Scientist: The target is a YwbE family protein: MTITERREVRYGALVSVVTKADQGTGSLTEGIVQDILTRSYSHPRGIKVRLRDGRVGRVEKILNQNHYT

The starting nanobody, numbered sequentially, is: QVQLVESGGGLVQAGGSLRLSCAASGFTSSDYSVAWFRRAPGKEREFVAAIGAPGGYPYYTDSVKGRFTISRDHAKNTVSLQMNSLRPEDTAVYYCARGGRTTVSFNSNRYPYWGQGTRVTVSA

Here is the predicted structure of the unmutated complex.
């Protein structure tokens, strides 16, 4: 289920995201949130983040909020 | 040379249990996602379960939720699939596949490394 509210996403959380390259493929990218790129309080297509490895995607699921905080 | 080897398949009565194992060797890191797929006679390969590398998060197809449990033993570099409450519809060849460090996919064509498969037969 896509995460559409910015306040649900914390810096340092472990998340799964759908990258642009993987839309419609059944593939998810797991990583640690470095930056929250969506500036609005919500976004209908999901909150866009940059992971610590540099990849960008919209958050599909929060796997662990306390991973690095 | 990299290898994935499945084990634990066999013949079991409906309602029974089996535990499959996927042993990896020759990889430089144990920090990879692993998935199980199955192919029933006359059908295409379908996703069963996966375990992600960061944090070990488990993913399941709906038909096995609550019956199958995927787990990882980092010390032994193995991934297991505990299959409980087996049904005749679970009869298939089960394959393990190993993905990238951070990628989990429900699509079999996204996996570069595969085992040879282990046969599971569930009798009525």
């Amino acid at each position: 289920m896509t995460i559409t509210e910015r306040r649900e996403v914390r810096y340092g959380a472990l998340v799964s995201v759908v990258t642009k390259a993987d839309q419609g493929t059944g593939s998810l990218t797991e990583g640690i949130v470095q930056d929250i790129l969506t500036r609005s309080y919500s976004h209908p297509r999901g909150i866009k983040v940059r992971l610590r490895d540099g990849r960008v995607g919209r958050v599909e699921k929060i796997l662990n909020q306390n991973h690095y905080t | 040379q990299v290898q994935l080897v499945e084990s634990g398949g066999g013949l079991v009565q409906a309602g029974g249990s089996l535990r499959l194992s996927c042993a990896a060797s020759g990889f430089t890191s144990s920090d990879y996602s692993v998935a199980w797929f199955r192919r029933a006679p006359g059908k295409e390969r379908e996703f069963v379960a996966a375990i992600g590398a960061p944090g070990g998060y488990p993913y399941y197809t709906d038909s096995v939720k609550g019956r199958f449990t995927i787990s990882r033993d980092h010390a032994k570099n193995t991934v297991s699939l505990q299959m409980n409450s087996l049904r005749p519809e679970d009869t298939a060849v089960y394959y393990c596949a190993r993905g990238g460090r951070t990628t989990v996919s429900f699509n079999s064509n996204r996996y570069p490394y595969w085992g040879q498969g282990t046969r599971v037969t569930v009798s009525a």

Colleague: The structures and binding outcomes here are computer predictions, not measurements.

Scientist: In the binder's CDR2, P54 rests on target E30, and Y57 on target K61 and L63. Should I expect P54K with Y57Q to leave binding intact, or change it?

Colleague: Expect a change, much for the worse. No reliable pose emerges. Losing the tyrosine's broad packing surface may contribute, but the swaps aren't separated.

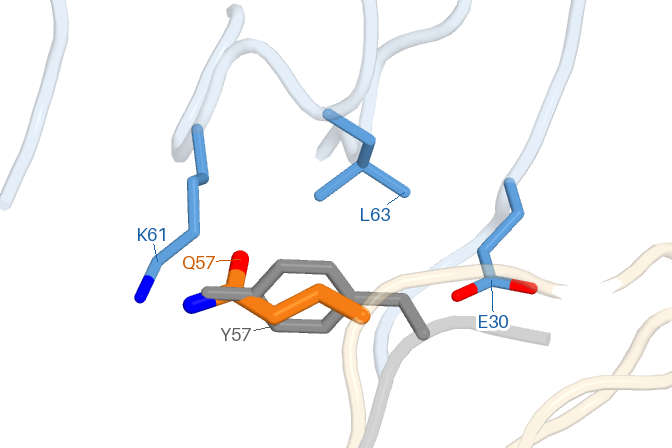
Y57Q overlaid on the earlier pose, with the old side chain gray, the new one orange, and target E30, K61 and L63 blue. Dashes in these pictures mark polar contacts in a single prediction; only those that persist from model to model count as bonds in the text.

Scientist: In CDR3, S105 hydrogen-bonds to target G26 and S27, while F106 lies against target G26 and L28. With S105Q and F106H, is binding tightened or loosened?

Colleague: Greatly loosened, by the prediction, with no clear placement. Glutamine may crowd serine's spot, and histidine is a more polar neighbor for leucine.

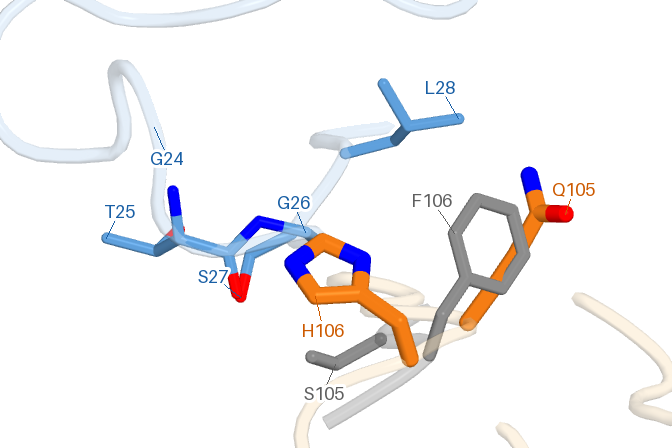
S105Q and F106H on the earlier pose, with target G26, S27 and L28.

Scientist: Binder V104 pairs backbones with target L28. Is V104N, plus Y57L at the contact with target K61 and L63, likely to make the binder stickier?

Colleague: No, it's predicted to be far less sticky, and its pose is uncertain. Valine favors an extended backbone, so asparagine might unsettle the pairing, though either swap could be responsible.

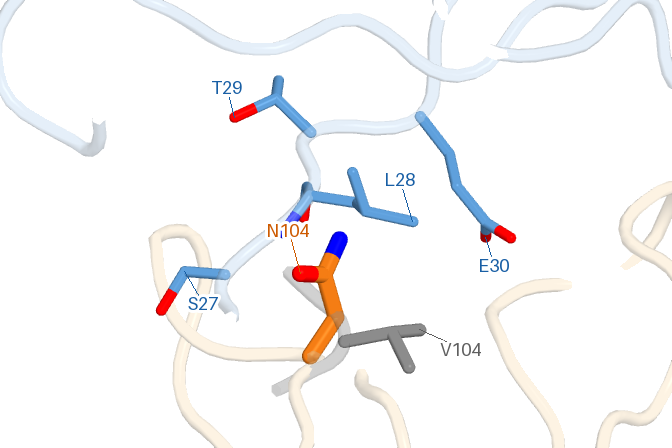
V104N on the earlier pose, with target S27 through E30.

Scientist: How does Y57E alone, replacing the ring against target K61 and L63, change affinity?

Colleague: It lowers predicted affinity. Glutamate could attract the lysine, but no dependable pose shows that. In this sequence, the charge may not repay the lost packing.

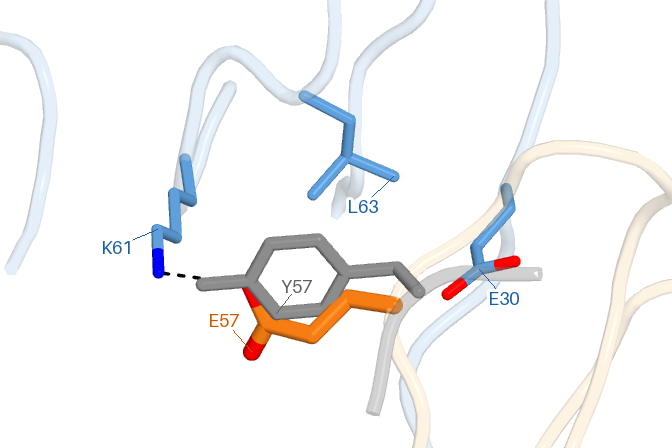
Y57E with target E30, K61 and L63.

Scientist: Binder Y59 hydrogen-bonds to target E30, as S105 does to target G26 and S27. Should binding survive Y59K with S105Q intact?

Colleague: It's computed to get much worse, without a convincing pose. Both hydrogen-bonding sites may be disturbed.

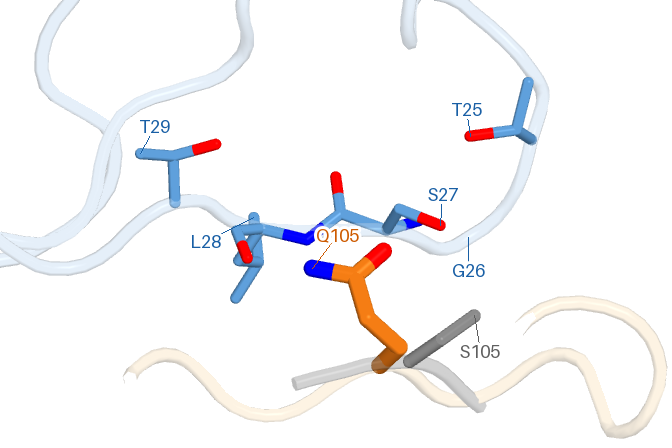
S105Q on the earlier pose, with target T25 through T29.

Scientist: With just Y59K, replacing that partner of target E30, is binding tighter or looser?

Colleague: Far looser in the prediction, so this swap does harm by itself. The pose is unresolved, but an opposite charge seems a poor substitute for a hydroxyl held on a rigid ring.

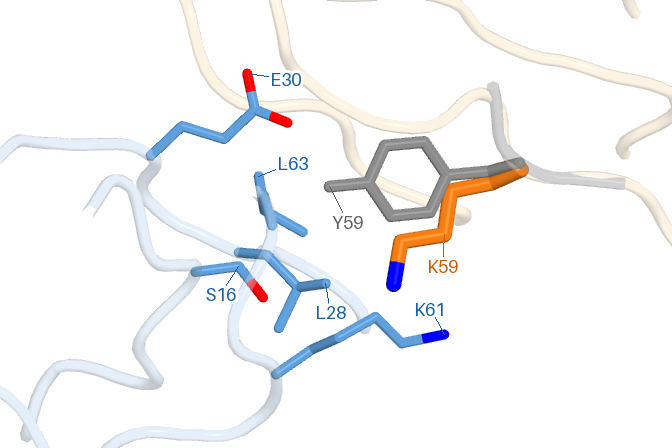
Y59K on the earlier pose, with target S16, L28, E30, K61 and L63.

Scientist: Are S105Q and F106S, where the binder meets target G26 through L28, likely to make it stickier?

Colleague: No, expect it to be much less sticky. I have no trustworthy contacts, though serine is probably too small to cover target L28 as the ring does.

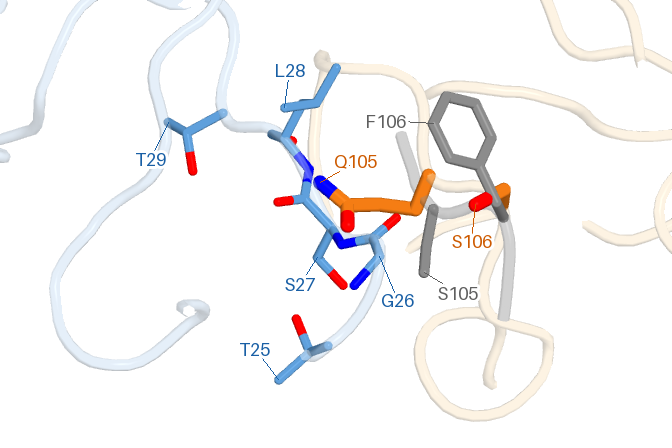
S105Q and F106S on the earlier pose, with target G26, S27 and L28.

Scientist: Binder Y57 leans on target K61 and L63, and F106 on target G26 and L28. How does Y57I with F106Y change affinity?

Colleague: Predicted affinity drops sharply, and the binder finds no settled position. Branched isoleucine may fit poorly where a flat ring lay, but I can't separate that from the added hydroxyl at 106.

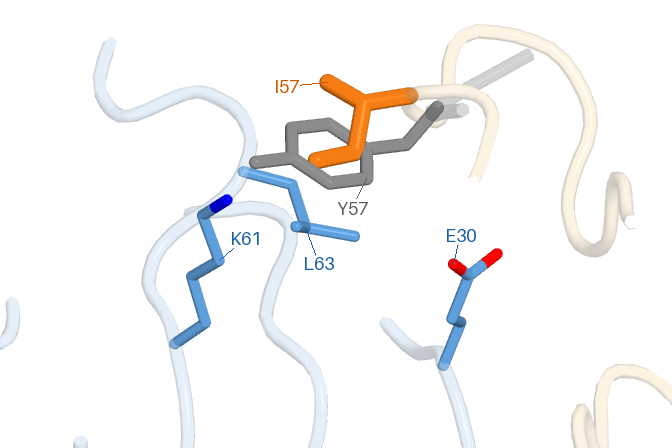
Y57I with target E30, K61 and L63.

Scientist: Should I expect S105Y with F106T, again facing target G26 through L28, to alter binding?

Colleague: Yes, the predicted loss is large. The arrangement is unclear, but one position may become crowded while its neighbor loses packing. The starting design remains the running best.

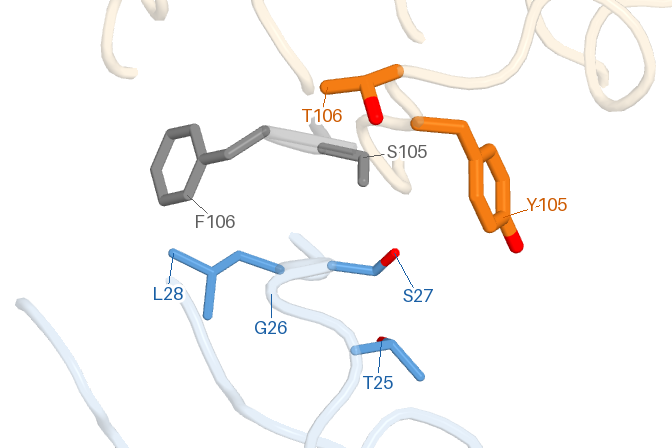
S105Y and F106T with target T25 through L28.

Scientist: P54N replaces the binder's proline against target E30. Does that tighten or loosen binding?

Colleague: It tightens modelled binding, making this variant the running best. N54 holds no steady target contact, so contacts don't explain the gain. Removing proline's backbone constraint might let CDR2 adjust.

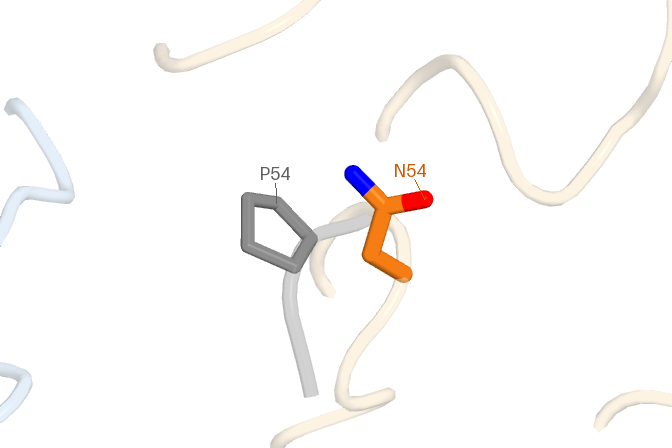
P54N, with the old binder laid onto the new pose and no target residue near enough to draw.

Scientist: G100 and P112 in CDR3 make no lasting target contact. Are G100K and P112D likely to make the binder stickier?

Colleague: No, it's predicted to be less sticky than the running best. Neither new residue engages the target steadily. Glycine and proline often set loop shape, so the cost may be indirect.

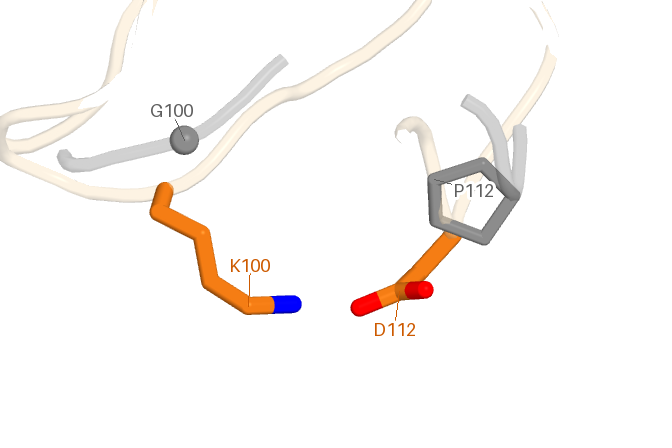
G100K and P112D, with no target residue close enough to show.

Scientist: Binder G52 grazes target E30, and V104 pairs with target L28's backbone. What do G52Y and V104S do to affinity?

Colleague: Computed affinity falls steeply, leaving no credible pose. Tyrosine may not fit in glycine's space, and serine may support the paired strand less well.

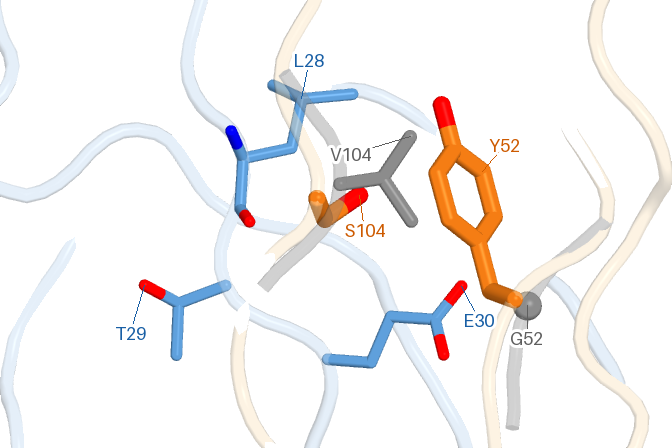
V104S and G52Y on the earlier pose, with target L28, T29 and E30.

Scientist: With N54 in place, take Y57E and F106Y, changing the rings against target K61 and L63, and target G26 and L28. Does binding stay intact, or change?

Colleague: It's predicted to change for the better, and both swaps join the running best. E57 packs against target L63 and pairs with its backbone. Y106 keeps the backbone bond to target G26 and the packing against L28. Binder N54 now touches target L14 and hydrogen-bonds to E30, while binder Y59 settles against target S16.

Y57E alone hurt the starting design, so its effect seems to depend on N54, Y106 or both, perhaps through reseating of CDR2.

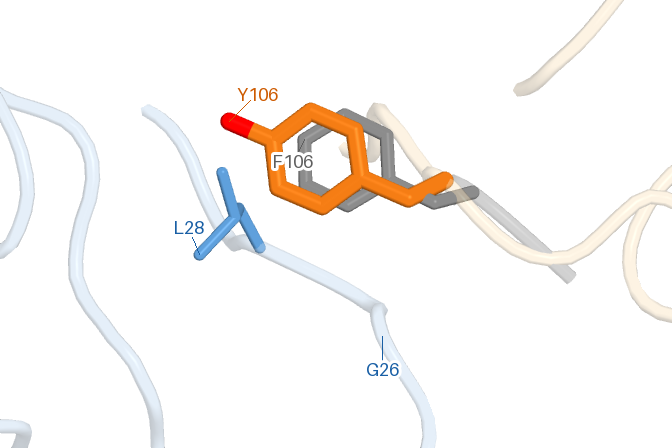
F106Y with target G26 and L28.

Scientist: N54P puts proline back where asparagine meets target L14 and E30. Is binding tightened or loosened?

Colleague: Loosened a great deal, as modelled, so the running best keeps N54. Proline only brushes target L14 and loses the bond to E30. Binder A53's backbone gains a bond to target E30, and E57 forms a salt bridge with target K61, so contacts alone don't explain so large a loss.

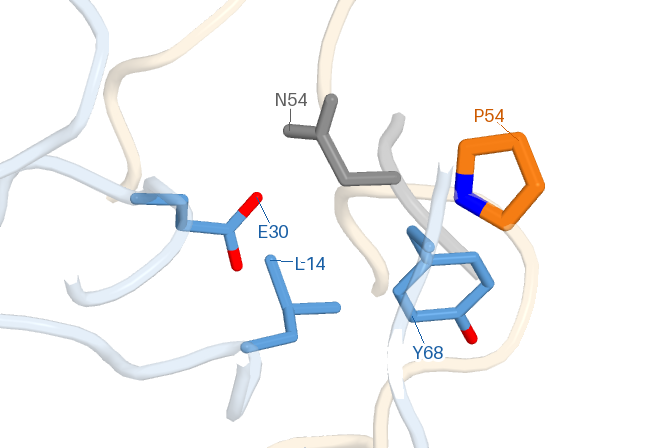
N54P with target L14, E30 and Y68.

Scientist: Binder S29, in CDR1, has no steady target contact. Is S29V, together with N54P beside target L14 and E30, likely to make the binder stickier?

Colleague: Yes, it's predicted to be stickier, and becomes the running best. P54 skims target L14 and H67. Binder A53 packs against target L14, and the backbones of binder A53 and G55 bond to target E30 and N64, respectively.

Only S29V distinguishes this variant from the previous one, so it accounts for the turnaround. V29 makes no stable target contact either, and may act through loop shape.

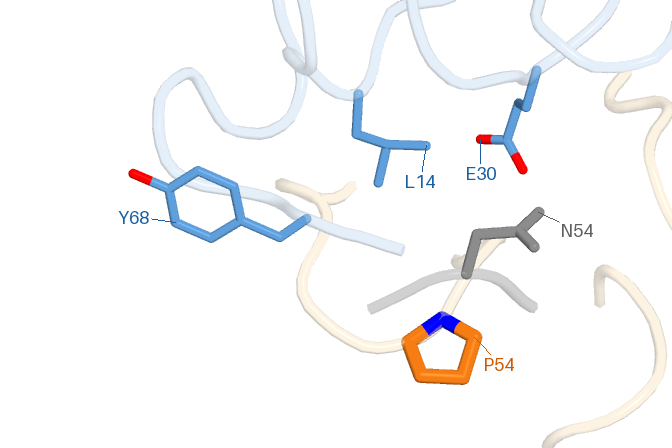
N54P in this variant, with target L14, E30 and Y68.

Scientist: Binder A53 meets target L14 and E30, and N107 hydrogen-bonds to target T25's backbone. How do A53G and N107F change affinity?

Colleague: They lower expected affinity greatly, with no reliable pose. Glycine lacks alanine's packing methyl, and phenylalanine's side chain can't make that hydrogen bond. Either loss could matter.

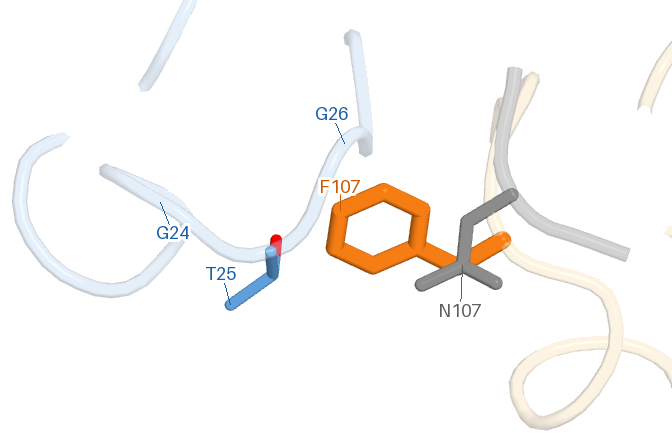
N107F with target G24, T25 and G26.

Scientist: Should I expect G52R, where the binder lightly touches target E30, to leave binding intact?

Colleague: No, expect it to be far worse, with placement uncertain. Despite the nearby negative charge, arginine may lack room, as tyrosine may have.

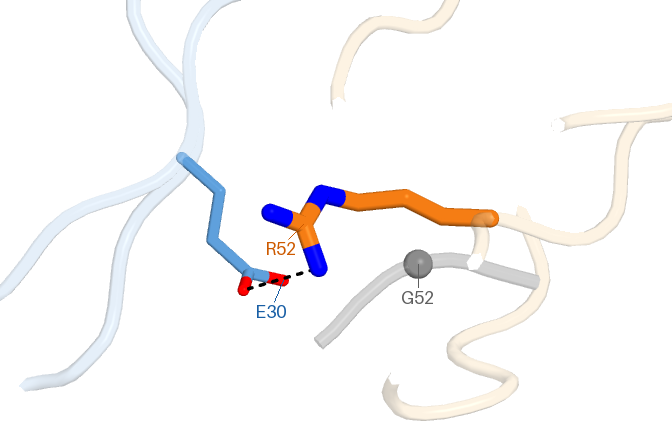
G52R with target E30.

Scientist: Which design is best overall?

Colleague: The one carrying S29V, Y57E and F106Y, with proline back at 54. Its predicted binding is far better than the start's, and its interface is confidently modelled: QVQLVESGGGLVQAGGSLRLSCAASGFTVSDYSVAWFRRAPGKEREFVAAIGAPGGEPYYTDSVKGRFTISRDHAKNTVSLQMNSLRPEDTAVYYCARGGRTTVSYNSNRYPYWGQGTRVTVSA

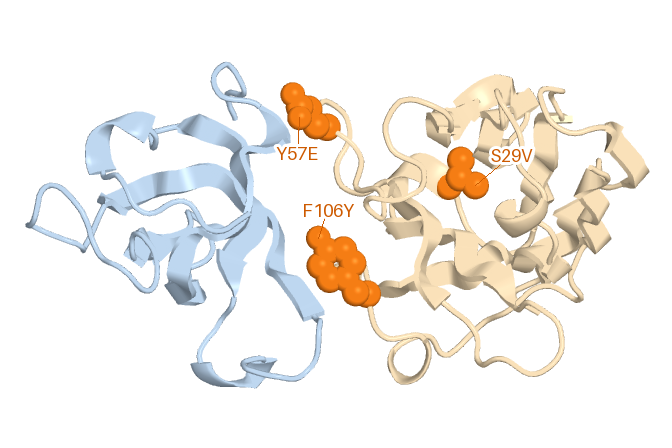
The final complex, with the target pale blue, the binder pale orange, and side chains differing from the start as orange spheres.

Scientist: So what does this target want from a binder?

Colleague: The predictions favor a CDR3 running along the target's backbone, with T102, V104 and Y106 bonding to target E30, L28 and G26, respectively. They support keeping strand-friendly valine at 104, small polar serine at 105 against target S27, and an aromatic ring at 106 over target L28. Polar T102, N107 and R110 add hydrogen bonds to target R55, T25 and S27.

In CDR2, they favor tyrosine at 59, bonding to target S16 and E30 while packing against target L28, K61 and L63. Small A53 fits against target L14, and G55's backbone reaches target N64. Glutamate at 57 complements target K61 and lies along L63, but is favored only alongside other swaps. In that setting, proline at 54 fares well with valine at binder position 29 and poorly with serine.

They argue against bulk at 52 and lysine at 59, even with an acidic target residue nearby. Less certainly, because those swaps came in pairs, they discourage polar replacements at 104, enlarging 105, losing the hydrophobic ring at 106, and disturbing binder A53, N107, G100 or P112.